Researcher: The target is a copper-binding protein from an unclassified Caulobacter, with this sequence: MRAPLPFAALAAFLALSPPAVSAQAQGGEWSSAQTIEIQLSNYKFEPNTITMRRGQPYRLHLVSTGDHSFSSPKFFAAAQIAPQDAAMVTGGKIEVDKGAPRDVLLIPQQVGTYEFHCTHFMHAPMGMSGHITVQ
The binder is a nanobody, and this is the starting sequence, our first working design: DVQLVESGGGLVQAGGSLGLSCAASGTIPIPPLAGWYRQAPGKQREMVATSSIDGYTKYADSAKGRFTISRDNAKNTVYLQMNSLKPEDTAVYYCNYRMLDSSDNLRDYWGQGTQVTVSS

Predicted complex (target, then binder):
């Protein structure tokens, strides 16, 4: 009688691979930020009327076809700004050059209507402005 | 030249309470946004609570239900009441005032920090 071959019962141990990539994507209040895209062009923001909810995180995504700015000092003063983006808004405005999109992560904290405009010469008088309503 | 001064930190047992306060060292406008942040060793500074000038408050998830931010605008002072403290609340706590200067530049004023240590 031939002896049976031993079963190699390979108990696969789950090395729980930490889902490190997934965990970093799921952390923090910034991960739930909603994107608001604003296109800057000659004398125009599109959209030029924006609504935000107080206490909700947003990613403000600014894209420009020329050299423009997004200036809203009172809005930025009443918002949490993500630490990595704080230097970008120190002047109460964001410079947005042609082909160089800007992102700012923020949480508006105060209800109100906040004006924004381009600070480049004559752009605001020519109508390059808009409003953010925080409700 | 403005400095923020925190006080009220210290050593406390888990489950205990501490009250922090923060006052400006000079005459400044009442800030639109004030808050408390903390930094544990080896970690980045994180928001704990913020209070807008109109009384709206926001808390980090780790602080909700245990911590209360408040403001006394007449004294230009901000407070953090911390209850049910846990060892993971151990950190240096910083107050922050955000405002505009006369040139519309954002100014973030920070205190030097106060240590909070929660023993198990």
């Amino acid at each position: 009688m031939r002896a049976p071959l031993p079963f190699a019962a390979l108990a696969a141990f789950l090395a729980l691979s930490p889902p490190a990539v997934s965990a970093q994507a799921q952390g923090g209040e910034w991960s739930s930020a909603q994107t608001i895209e604003i296109q800057l062009s000659n004398y125009k923001f599109e959209p030029n009327t924006i609504t935000m909810r107080r206490g909700q995180p947003y990613r403000l995504h600014l894209v420009s076809t020329g050299d423009h700015s997004f200036s809203s000092p009172k809005f930025f003063a009443a918002a949490q700004i993500a630490p990595q983006d704080a230097a970008m808004v120190t002047g109460g405005k964001i410079e947005v050059d042609k082909g160089a999109p800007r992102d700012v992560l923020l949480i508006p904290q105060q209800v109100g209507t906040y004006e924004f405009h381009c600070t480049h010469f004559m752009h605001a008088p020519m109508g390059m402005s808009g409003h953010i309503t925080v409700q | 030249d403005v400095q923020l001064v925190e006080s009220g930190g210290g050593l406390v047992q888990a489950g205990g309470s501490l009250g922090l306060s923060c006052a400006a060292s000079g005459t400044i406008p009442i800030p639109p946004l004030a808050g408390w942040y903390r930094q544990a060793p080896g970690k980045q500074r994180e928001m704990v609570a913020t209070s807008s000038i109109d009384g709206y408050t926001k808390y980090a998830d780790s602080a909700k239900g245990r911590f209360t931010i408040s403001r006394d605008n007449a004294k230009n002072t901000v407070y953090l009441q911390m209850n049910s403290l846990k060892p993971e609340d151990t950190a240096v706590y910083y107050c922050n005032y955000r405002m505009l200067d006369s040139s519309d530049n954002l100014r973030d004023y920070w205190g030097q920090g106060t240590q909070v240590t929660v023993s198990s």
Residues are numbered sequentially along each chain. Every structure and binding effect we discuss is computed, not measured. Take the mutant Leu100Phe + Leu106Tyr, two changes in the binder's CDR3. Should I expect it to leave binding to the target intact, or change it?

Modeller: Change it, for the worse, and by a large predicted margin. In the working design, binder Leu100 packs against the target's Pro73, Lys74 and Ala77, while Leu106 packs on Phe76 and Thr90 and shares a backbone hydrogen bond with Thr90. The model can't place either new ring reliably. Perhaps the larger side chains don't suit this version of the interface. The working design stays as it is.

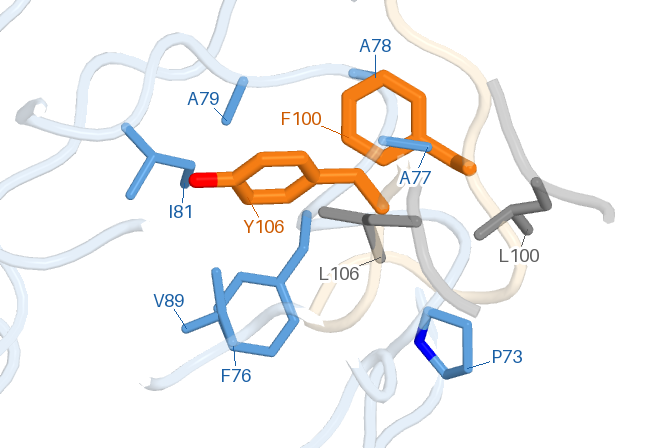
Leu100Phe + Leu106Tyr laid onto the earlier design's pose, with old side chains gray, new ones orange and target residues, including Pro73, Phe76 and Ala77, blue. Each close-up shows one of several predicted models, with close polar atoms joined by dashes; the discussion ignores those that don't recur across predictions.

Researcher: Now Leu106Tyr by itself. Is that mutant predicted to be the better binder?

Modeller: No, it is predicted far worse. Leu106 is a greasy CDR3 residue against the target's Phe76 and Thr90. Tyrosine adds a ring and a polar hydroxyl, but its position is too uncertain to say which contacts survive. The size of the ring may be the difficulty in this setting. We keep Leu106.

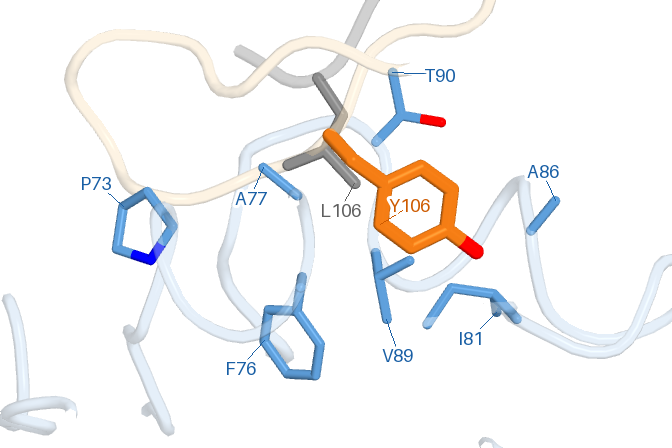
Leu106Tyr laid onto the earlier design's pose, beside target residues including Phe76, Ala77 and Thr90.

Researcher: And Leu100Phe by itself? How would you characterise its binding outcome?

Modeller: Impaired binding, again by a wide predicted margin. Leu100 lies over target Pro73, Lys74 and Ala77, a mostly nonpolar patch on a helix. Phenylalanine is nonpolar too, so polarity doesn't explain the drop, and without a dependable pose the contacts don't either. Leu100 stays.

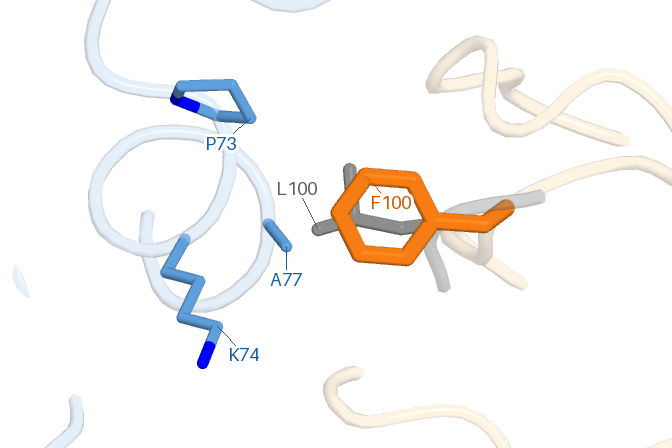
Leu100Phe beside the target's Pro73, Lys74 and Ala77.

Researcher: Next, Leu33Met in CDR1 + Thr50Ala in CDR2. Affinity-enhancing, affinity-reducing or affinity-neutral?

Modeller: Affinity-reducing, with a large predicted loss. Binder Leu33 packs on the target's Ala79 and Gln109, and Thr50 hydrogen-bonds to Gln109. Alanine has no hydroxyl to keep that bond, which may contribute, but the two changes come together and neither can be blamed alone. The new contacts are unresolved, and both original residues remain.

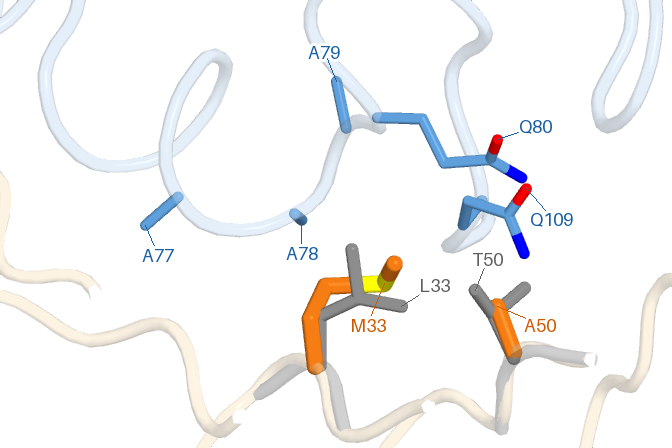
Leu33Met + Thr50Ala laid onto the earlier design's pose, beside target residues including Ala79, Gln80 and Gln109.

Researcher: Consider Thr50Arg + Ile53Ala in CDR2, with Leu100Phe + Asn105Leu in CDR3. Does this mutant leave binding intact, or change it?

Modeller: It changes it, for the worse, with another large predicted drop. Thr50 gives up its hydrogen bond to target Gln109 for a long, charged side chain, which may be hard to accommodate. Ile53 has only slight contact with the target's Gln110, and Asn105 only slight contact with Thr90 and Gly91. Leu100Phe is already predicted harmful here by itself; the other three can't be separated. None is carried forward.

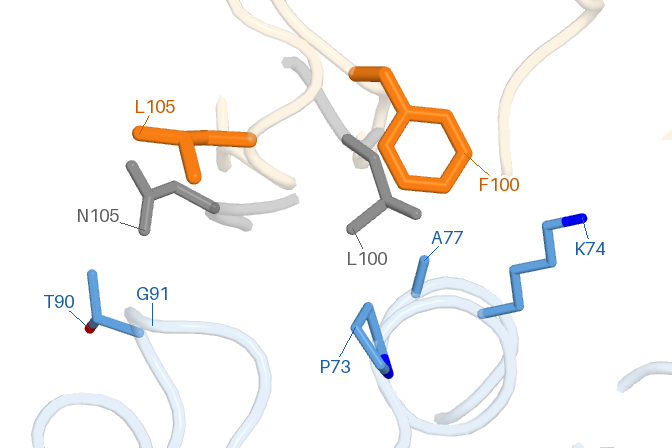
Leu100Phe and Asn105Leu from this mutant, laid onto the earlier design's pose, beside target residues including Pro73, Ala77 and Thr90.

Researcher: What about Tyr56Phe in CDR2 + Leu106Phe in CDR3? Is it predicted to be the better binder?

Modeller: No, predicted worse, though the loss is plain rather than large. Binder Tyr56 packs on the target's Arg54, Gly55 and Gln109; phenylalanine keeps the ring but drops the hydroxyl. Leu106 again exchanges a compact side chain for a ring near Phe76. The model doesn't settle on new contacts, so they can't tell us which change matters. The working design is unchanged.

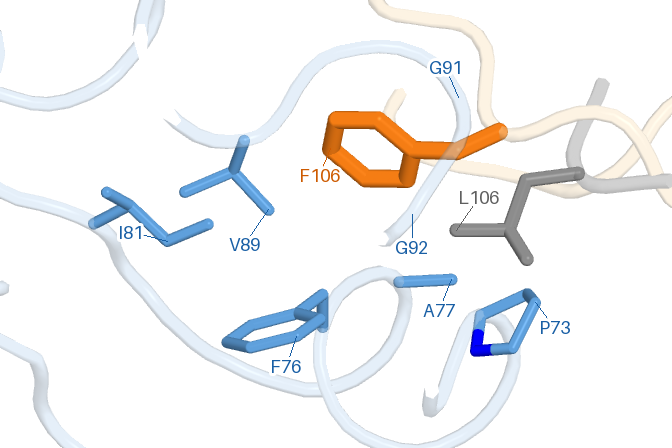
Leu106Phe from this mutant, beside target residues including Phe76, Ala77 and Val89.

Researcher: Characterise the outcome of Asp54Ile in CDR2, joined by Arg98Trp + Asp104Glu + Asn105Gln in CDR3.

Modeller: Impaired binding, with a large predicted loss. Asp54 forms a salt bridge with the target's Arg54, and isoleucine has no charge to replace it, a likely part of the problem. Arg98 packs on target Ala77 and hydrogen-bonds to the backbone of Ala79, so tryptophan puts that link at risk too. Asp104 packs on Pro73, while Asn105 has little contact. With four changes and no trustworthy pose, the blame can't be divided. All four are dropped.

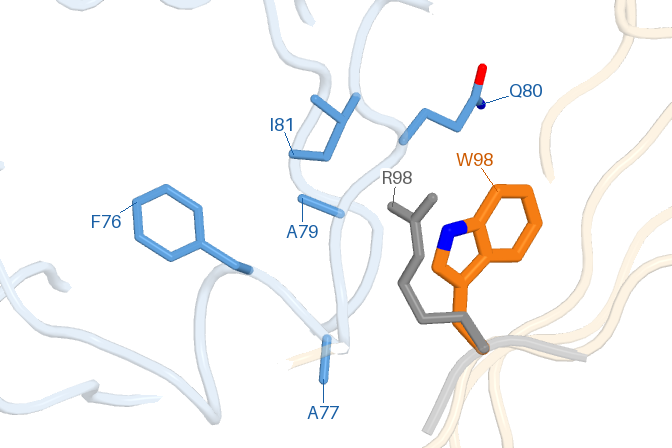
Arg98Trp from this mutant, laid onto the earlier design's pose, beside target residues including Ala77, Ala79 and Gln80.

Researcher: Now Arg98Pro + Leu106Arg, both in CDR3. How would you categorise the pair?

Modeller: Affinity-reducing, and heavily so in the predictions. Proline can't reproduce the side-chain hydrogen bond from Arg98 to the backbone of target Ala79. At the other position, a positive charge replaces the leucine that packs on Phe76, probably a poor match for a nonpolar neighbour. Either change could be costly; the mutant doesn't isolate them. Arg98 and Leu106 stay.

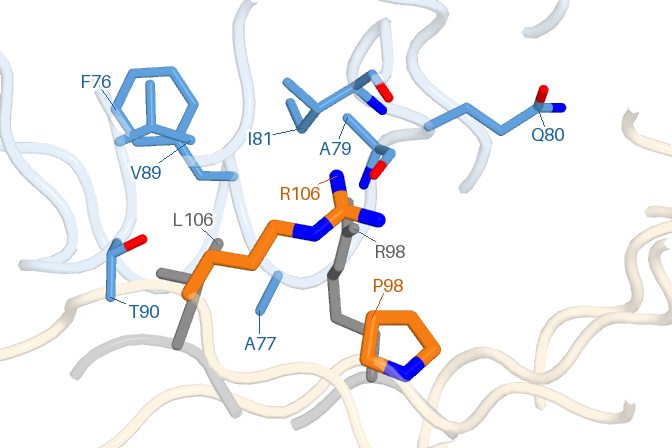
Arg98Pro + Leu106Arg laid onto the earlier design's pose, beside target residues including Phe76, Ala77 and Ala79.

Researcher: Try Ile53Glu + Lys58Leu in CDR2, together with Leu100Phe + Leu106Tyr in CDR3. Intact, or changed?

Modeller: Changed, for the better: this mutant is predicted to beat the working design. Glu53 makes a backbone hydrogen bond to the target's Gln110. Leu58 keeps the packing of Lys58 on Ile107 and Gln109 and adds Gln80. Phe100 covers the same Pro73, Lys74 and Ala77 as leucine did, and Tyr106 packs on Phe76, Ala77 and Gly92, without the old backbone bond to Thr90. Binder Tyr37 also gains a hydrogen bond to Gln80. The two rings are predicted harmful without the CDR2 changes, so the new surroundings may be what makes them tolerable. Whether Glu53, Leu58 or both are needed is untested. All four changes enter the working design.

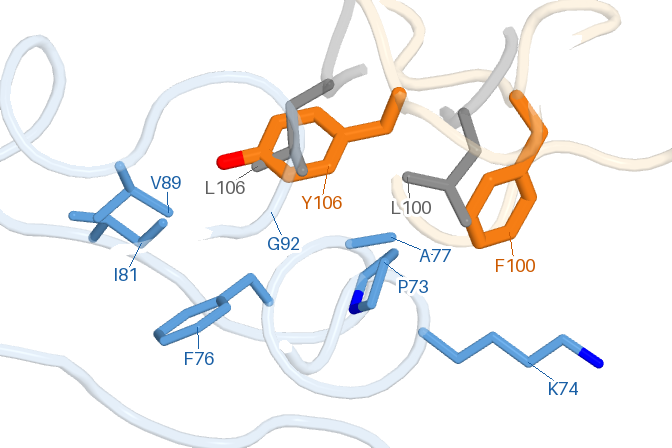
Leu100Phe and Leu106Tyr from this mutant, beside target residues including Pro73, Phe76 and Ala77.

Researcher: From that design, take Thr50Ile + Glu53Thr + Leu58Met in CDR2 and Asp104Gly in CDR3. Is the mutant predicted to bind better?

Modeller: No, predicted far worse. Thr50 loses the hydroxyl behind its hydrogen bond to target Gln109, a plausible cost. Glu53 has its backbone bond to Gln110, Leu58 packs on Gln80, Ile107 and Gln109, and Asp104 now only grazes Pro73. The model has no firm placement for the replacements, and the four effects can't be told apart. We return to the working design.

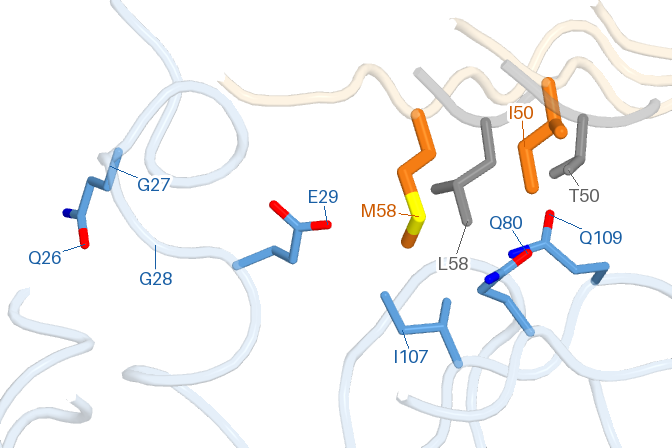
Thr50Ile and Leu58Met from this mutant, beside target residues including Gln80, Ile107 and Gln109.

Researcher: Characterise Asp54Tyr + Tyr56Arg in CDR2 with Phe100Leu + Asp104Tyr in CDR3.

Modeller: Impaired binding, by a large predicted margin. The salt bridge from binder Asp54 to target Arg54 loses its negative partner, and Tyr56Arg brings a positive charge to a residue that packs on that same arginine. Repulsion there is a reasonable suspicion. Phe100Leu also undoes one of the CDR3 changes, and Asp104Tyr enlarges a residue with slight contact to Pro73. No single change can be held responsible, and none is kept.

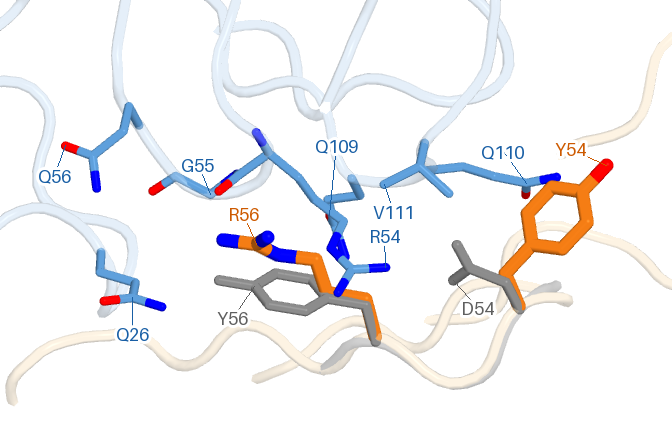
Asp54Tyr and Tyr56Arg from this mutant, laid onto the earlier design's pose, beside target residues including Arg54, Gly55 and Gln109.

Researcher: Next is Ser52Ala in CDR2 + Asn105Leu in CDR3. Enhancing, reducing or neutral?

Modeller: Affinity-reducing, with a large predicted loss. Ser52 hydrogen-bonds through its side chain to the backbone of target Gln109; Ala52 still packs on Gln109 but can't make that bond. Asn105 packs on Gly91, whereas Leu105 has no lasting contact. The pose also shifts, and binder Asp54 no longer packs on Gln110. The missing serine hydroxyl probably matters, but this pair can't show how much. Ser52 and Asn105 stay.

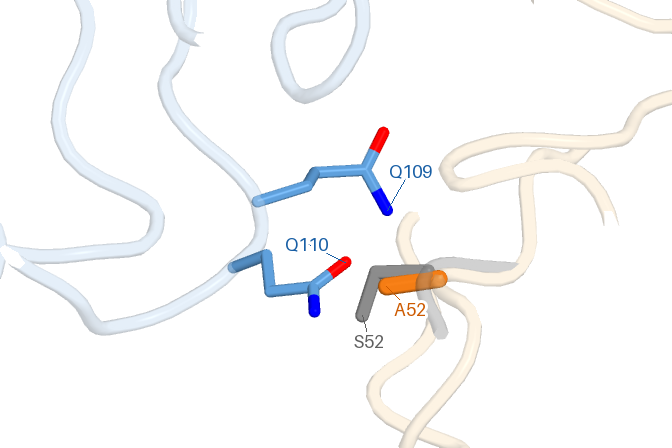
Ser52Ala, with the old binder laid onto the new pose, beside the target's Gln109 and Gln110.

Researcher: Should I expect Pro32Val, a lone change in CDR1, to leave binding intact, or change it?

Modeller: Change it, for the better, according to the prediction. Pro32 packs on the target's Ala77; Val32 reaches both Ala77 and Ala78, so this small nonpolar side chain seems to suit the alanine surface. In exchange, Asn105 loses its packing on Gly91 and Tyr106 its packing on Gly92. With just one change, the predicted gain belongs to Pro32Val, which joins the working design.

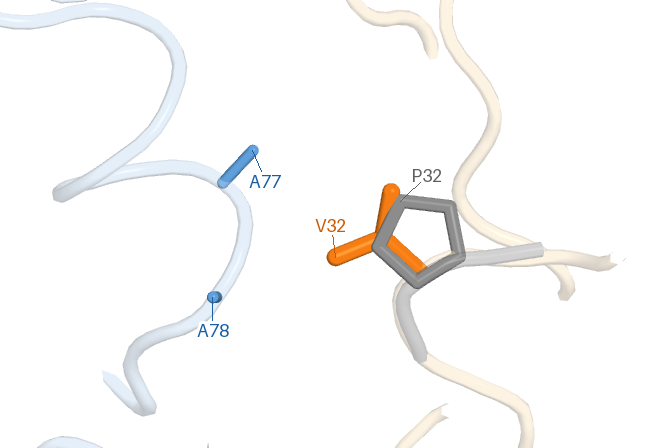
Pro32Val, with the old binder laid onto the new pose, beside the target's Ala77 and Ala78.

Researcher: Now Ser52Ile + Tyr56Leu + Tyr59Glu in CDR2, plus Arg98Glu in CDR3. Is this the better binder?

Modeller: No, predicted far worse. Arg98 hydrogen-bonds to the backbone of target Ala77 and Ala79, and glutamate reverses its charge, which likely disrupts that role. Ser52Ile removes the hydroxyl bonded to Gln109's backbone, and Tyr56Leu removes the ring beside Arg54, Gly55 and Gln109. Tyr59 has no steady contact to lose. The individual costs remain unknown because the changes come as a group. The working design holds.

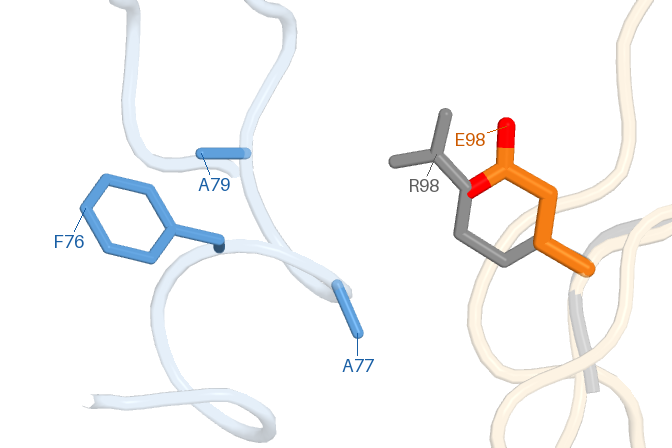
Arg98Glu from this mutant, laid onto the earlier design's pose, beside the target's Phe76, Ala77 and Ala79.

Researcher: How would you characterise Asp54Ser + Leu58Phe in CDR2 with Phe100Trp + Tyr106Leu in CDR3?

Modeller: Impaired binding, with a large predicted loss. Serine can't supply the charge that pairs Asp54 with target Arg54, a likely weakness. The other changes alter three packing residues: Leu58 on Gln80, Ile107 and Gln109; Phe100 on Pro73, Lys74 and Ala77; and Tyr106 on Pro73, Phe76 and Ala77. Their new positions are unclear, so their shares are too. Nothing carries forward.

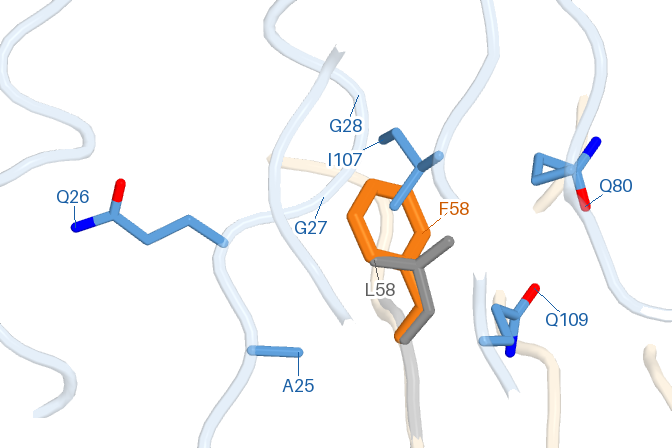
Leu58Phe from this mutant, laid onto the earlier design's pose, beside target residues including Gln80, Ile107 and Gln109.

Researcher: Categorise Ser52Ala when it is the only change.

Modeller: Affinity-reducing: predicted worse, plainly but not drastically. Ala52 keeps its packing on target Gln109 but loses the side-chain hydrogen bond to that residue's backbone. Binder Thr50 gains a backbone hydrogen bond to Gln109, yet this doesn't make up the predicted loss. The likely reason is the missing hydroxyl, and here no second change clouds the picture. Ser52 stays.

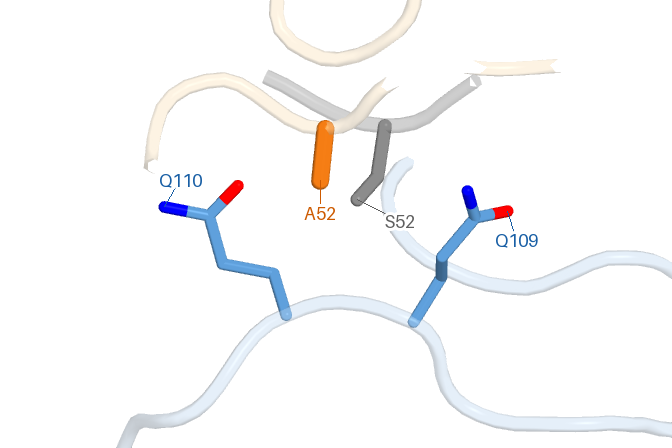
Ser52Ala beside the target's Gln109 and Gln110.

Researcher: Thr57Ala + Tyr59Phe, both in CDR2: does binding stay intact, or change?

Modeller: It changes, for the better, in the prediction. Neither original residue has steady contact with the target. Ala57 only brushes Gln109, and Phe59 only brushes Glu29. The pose shifts, however: Thr50 gains hydrogen bonds to Gln80 and, through its backbone, to Gln109, while Ser52 gains one to Gln110. The benefit may therefore be indirect, through a resettled CDR2, and the pair can't be split. Both changes are adopted.

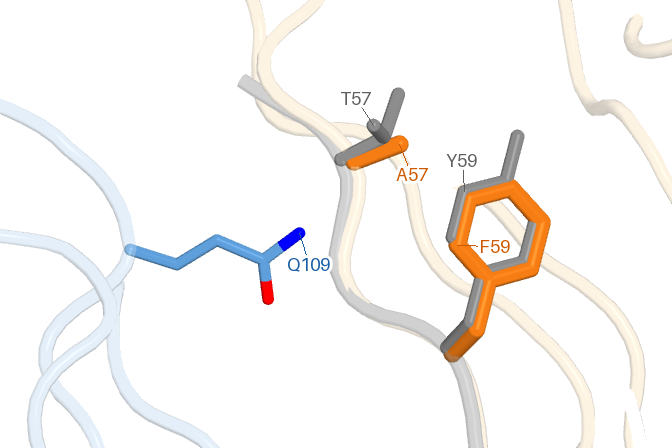
Thr57Ala + Tyr59Phe, with the old binder laid onto the new pose, beside the target's Gln109.

Researcher: So which design is the overall best, and what does it contain?

Modeller: It is this latest one, predicted far better than the start, with Pro32Val, Ile53Glu, Thr57Ala, Lys58Leu, Tyr59Phe, Leu100Phe and Leu106Tyr: DVQLVESGGGLVQAGGSLGLSCAASGTIPIPVLAGWYRQAPGKQREMVATSSEDGYALFADSAKGRFTISRDNAKNTVYLQMNSLKPEDTAVYYCNYRMFDSSDNYRDYWGQGTQVTVSS

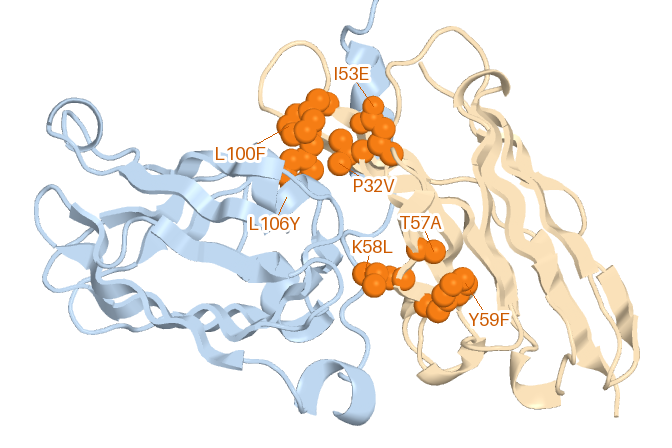
The whole final complex, with the target pale blue, the binder pale orange and the side chains that differ from the start shown as orange spheres.

Researcher: What does this target want from a binder?

Modeller: The predictions favor nonpolar packing over its Pro73 to Ala78 helix, framed by polar and charged anchors. Val32 suits Ala77 and Ala78. Phe100 and Tyr106 cover Pro73, Phe76 and Ala77, but the rings are favored only alongside Glu53 and Leu58; on the starting design, each is predicted harmful.

In CDR2, keep a small hydroxyl residue at 52, where alanine alone costs predicted affinity. Thr50 bonds to Gln80 and Gln109, and its replacements all sit in losing mutants. Leu58 packs on Gln80, Ile107 and Gln109. Keep an acid at 54 for the target's Arg54, Tyr56 beside it, and Arg98 for the backbone of Ala77 and Ala79. Every replacement at those three positions loses, though always in company, so the evidence is suggestive rather than clean.

Avoid removing those charges or hydroxyls, and avoid judging a ring in CDR3 without considering CDR2. Be wary, too, of more negative charge near the target's Glu29, since binder Asp61 already sits close to it; that last caution rests on charge alone, not on a tested change.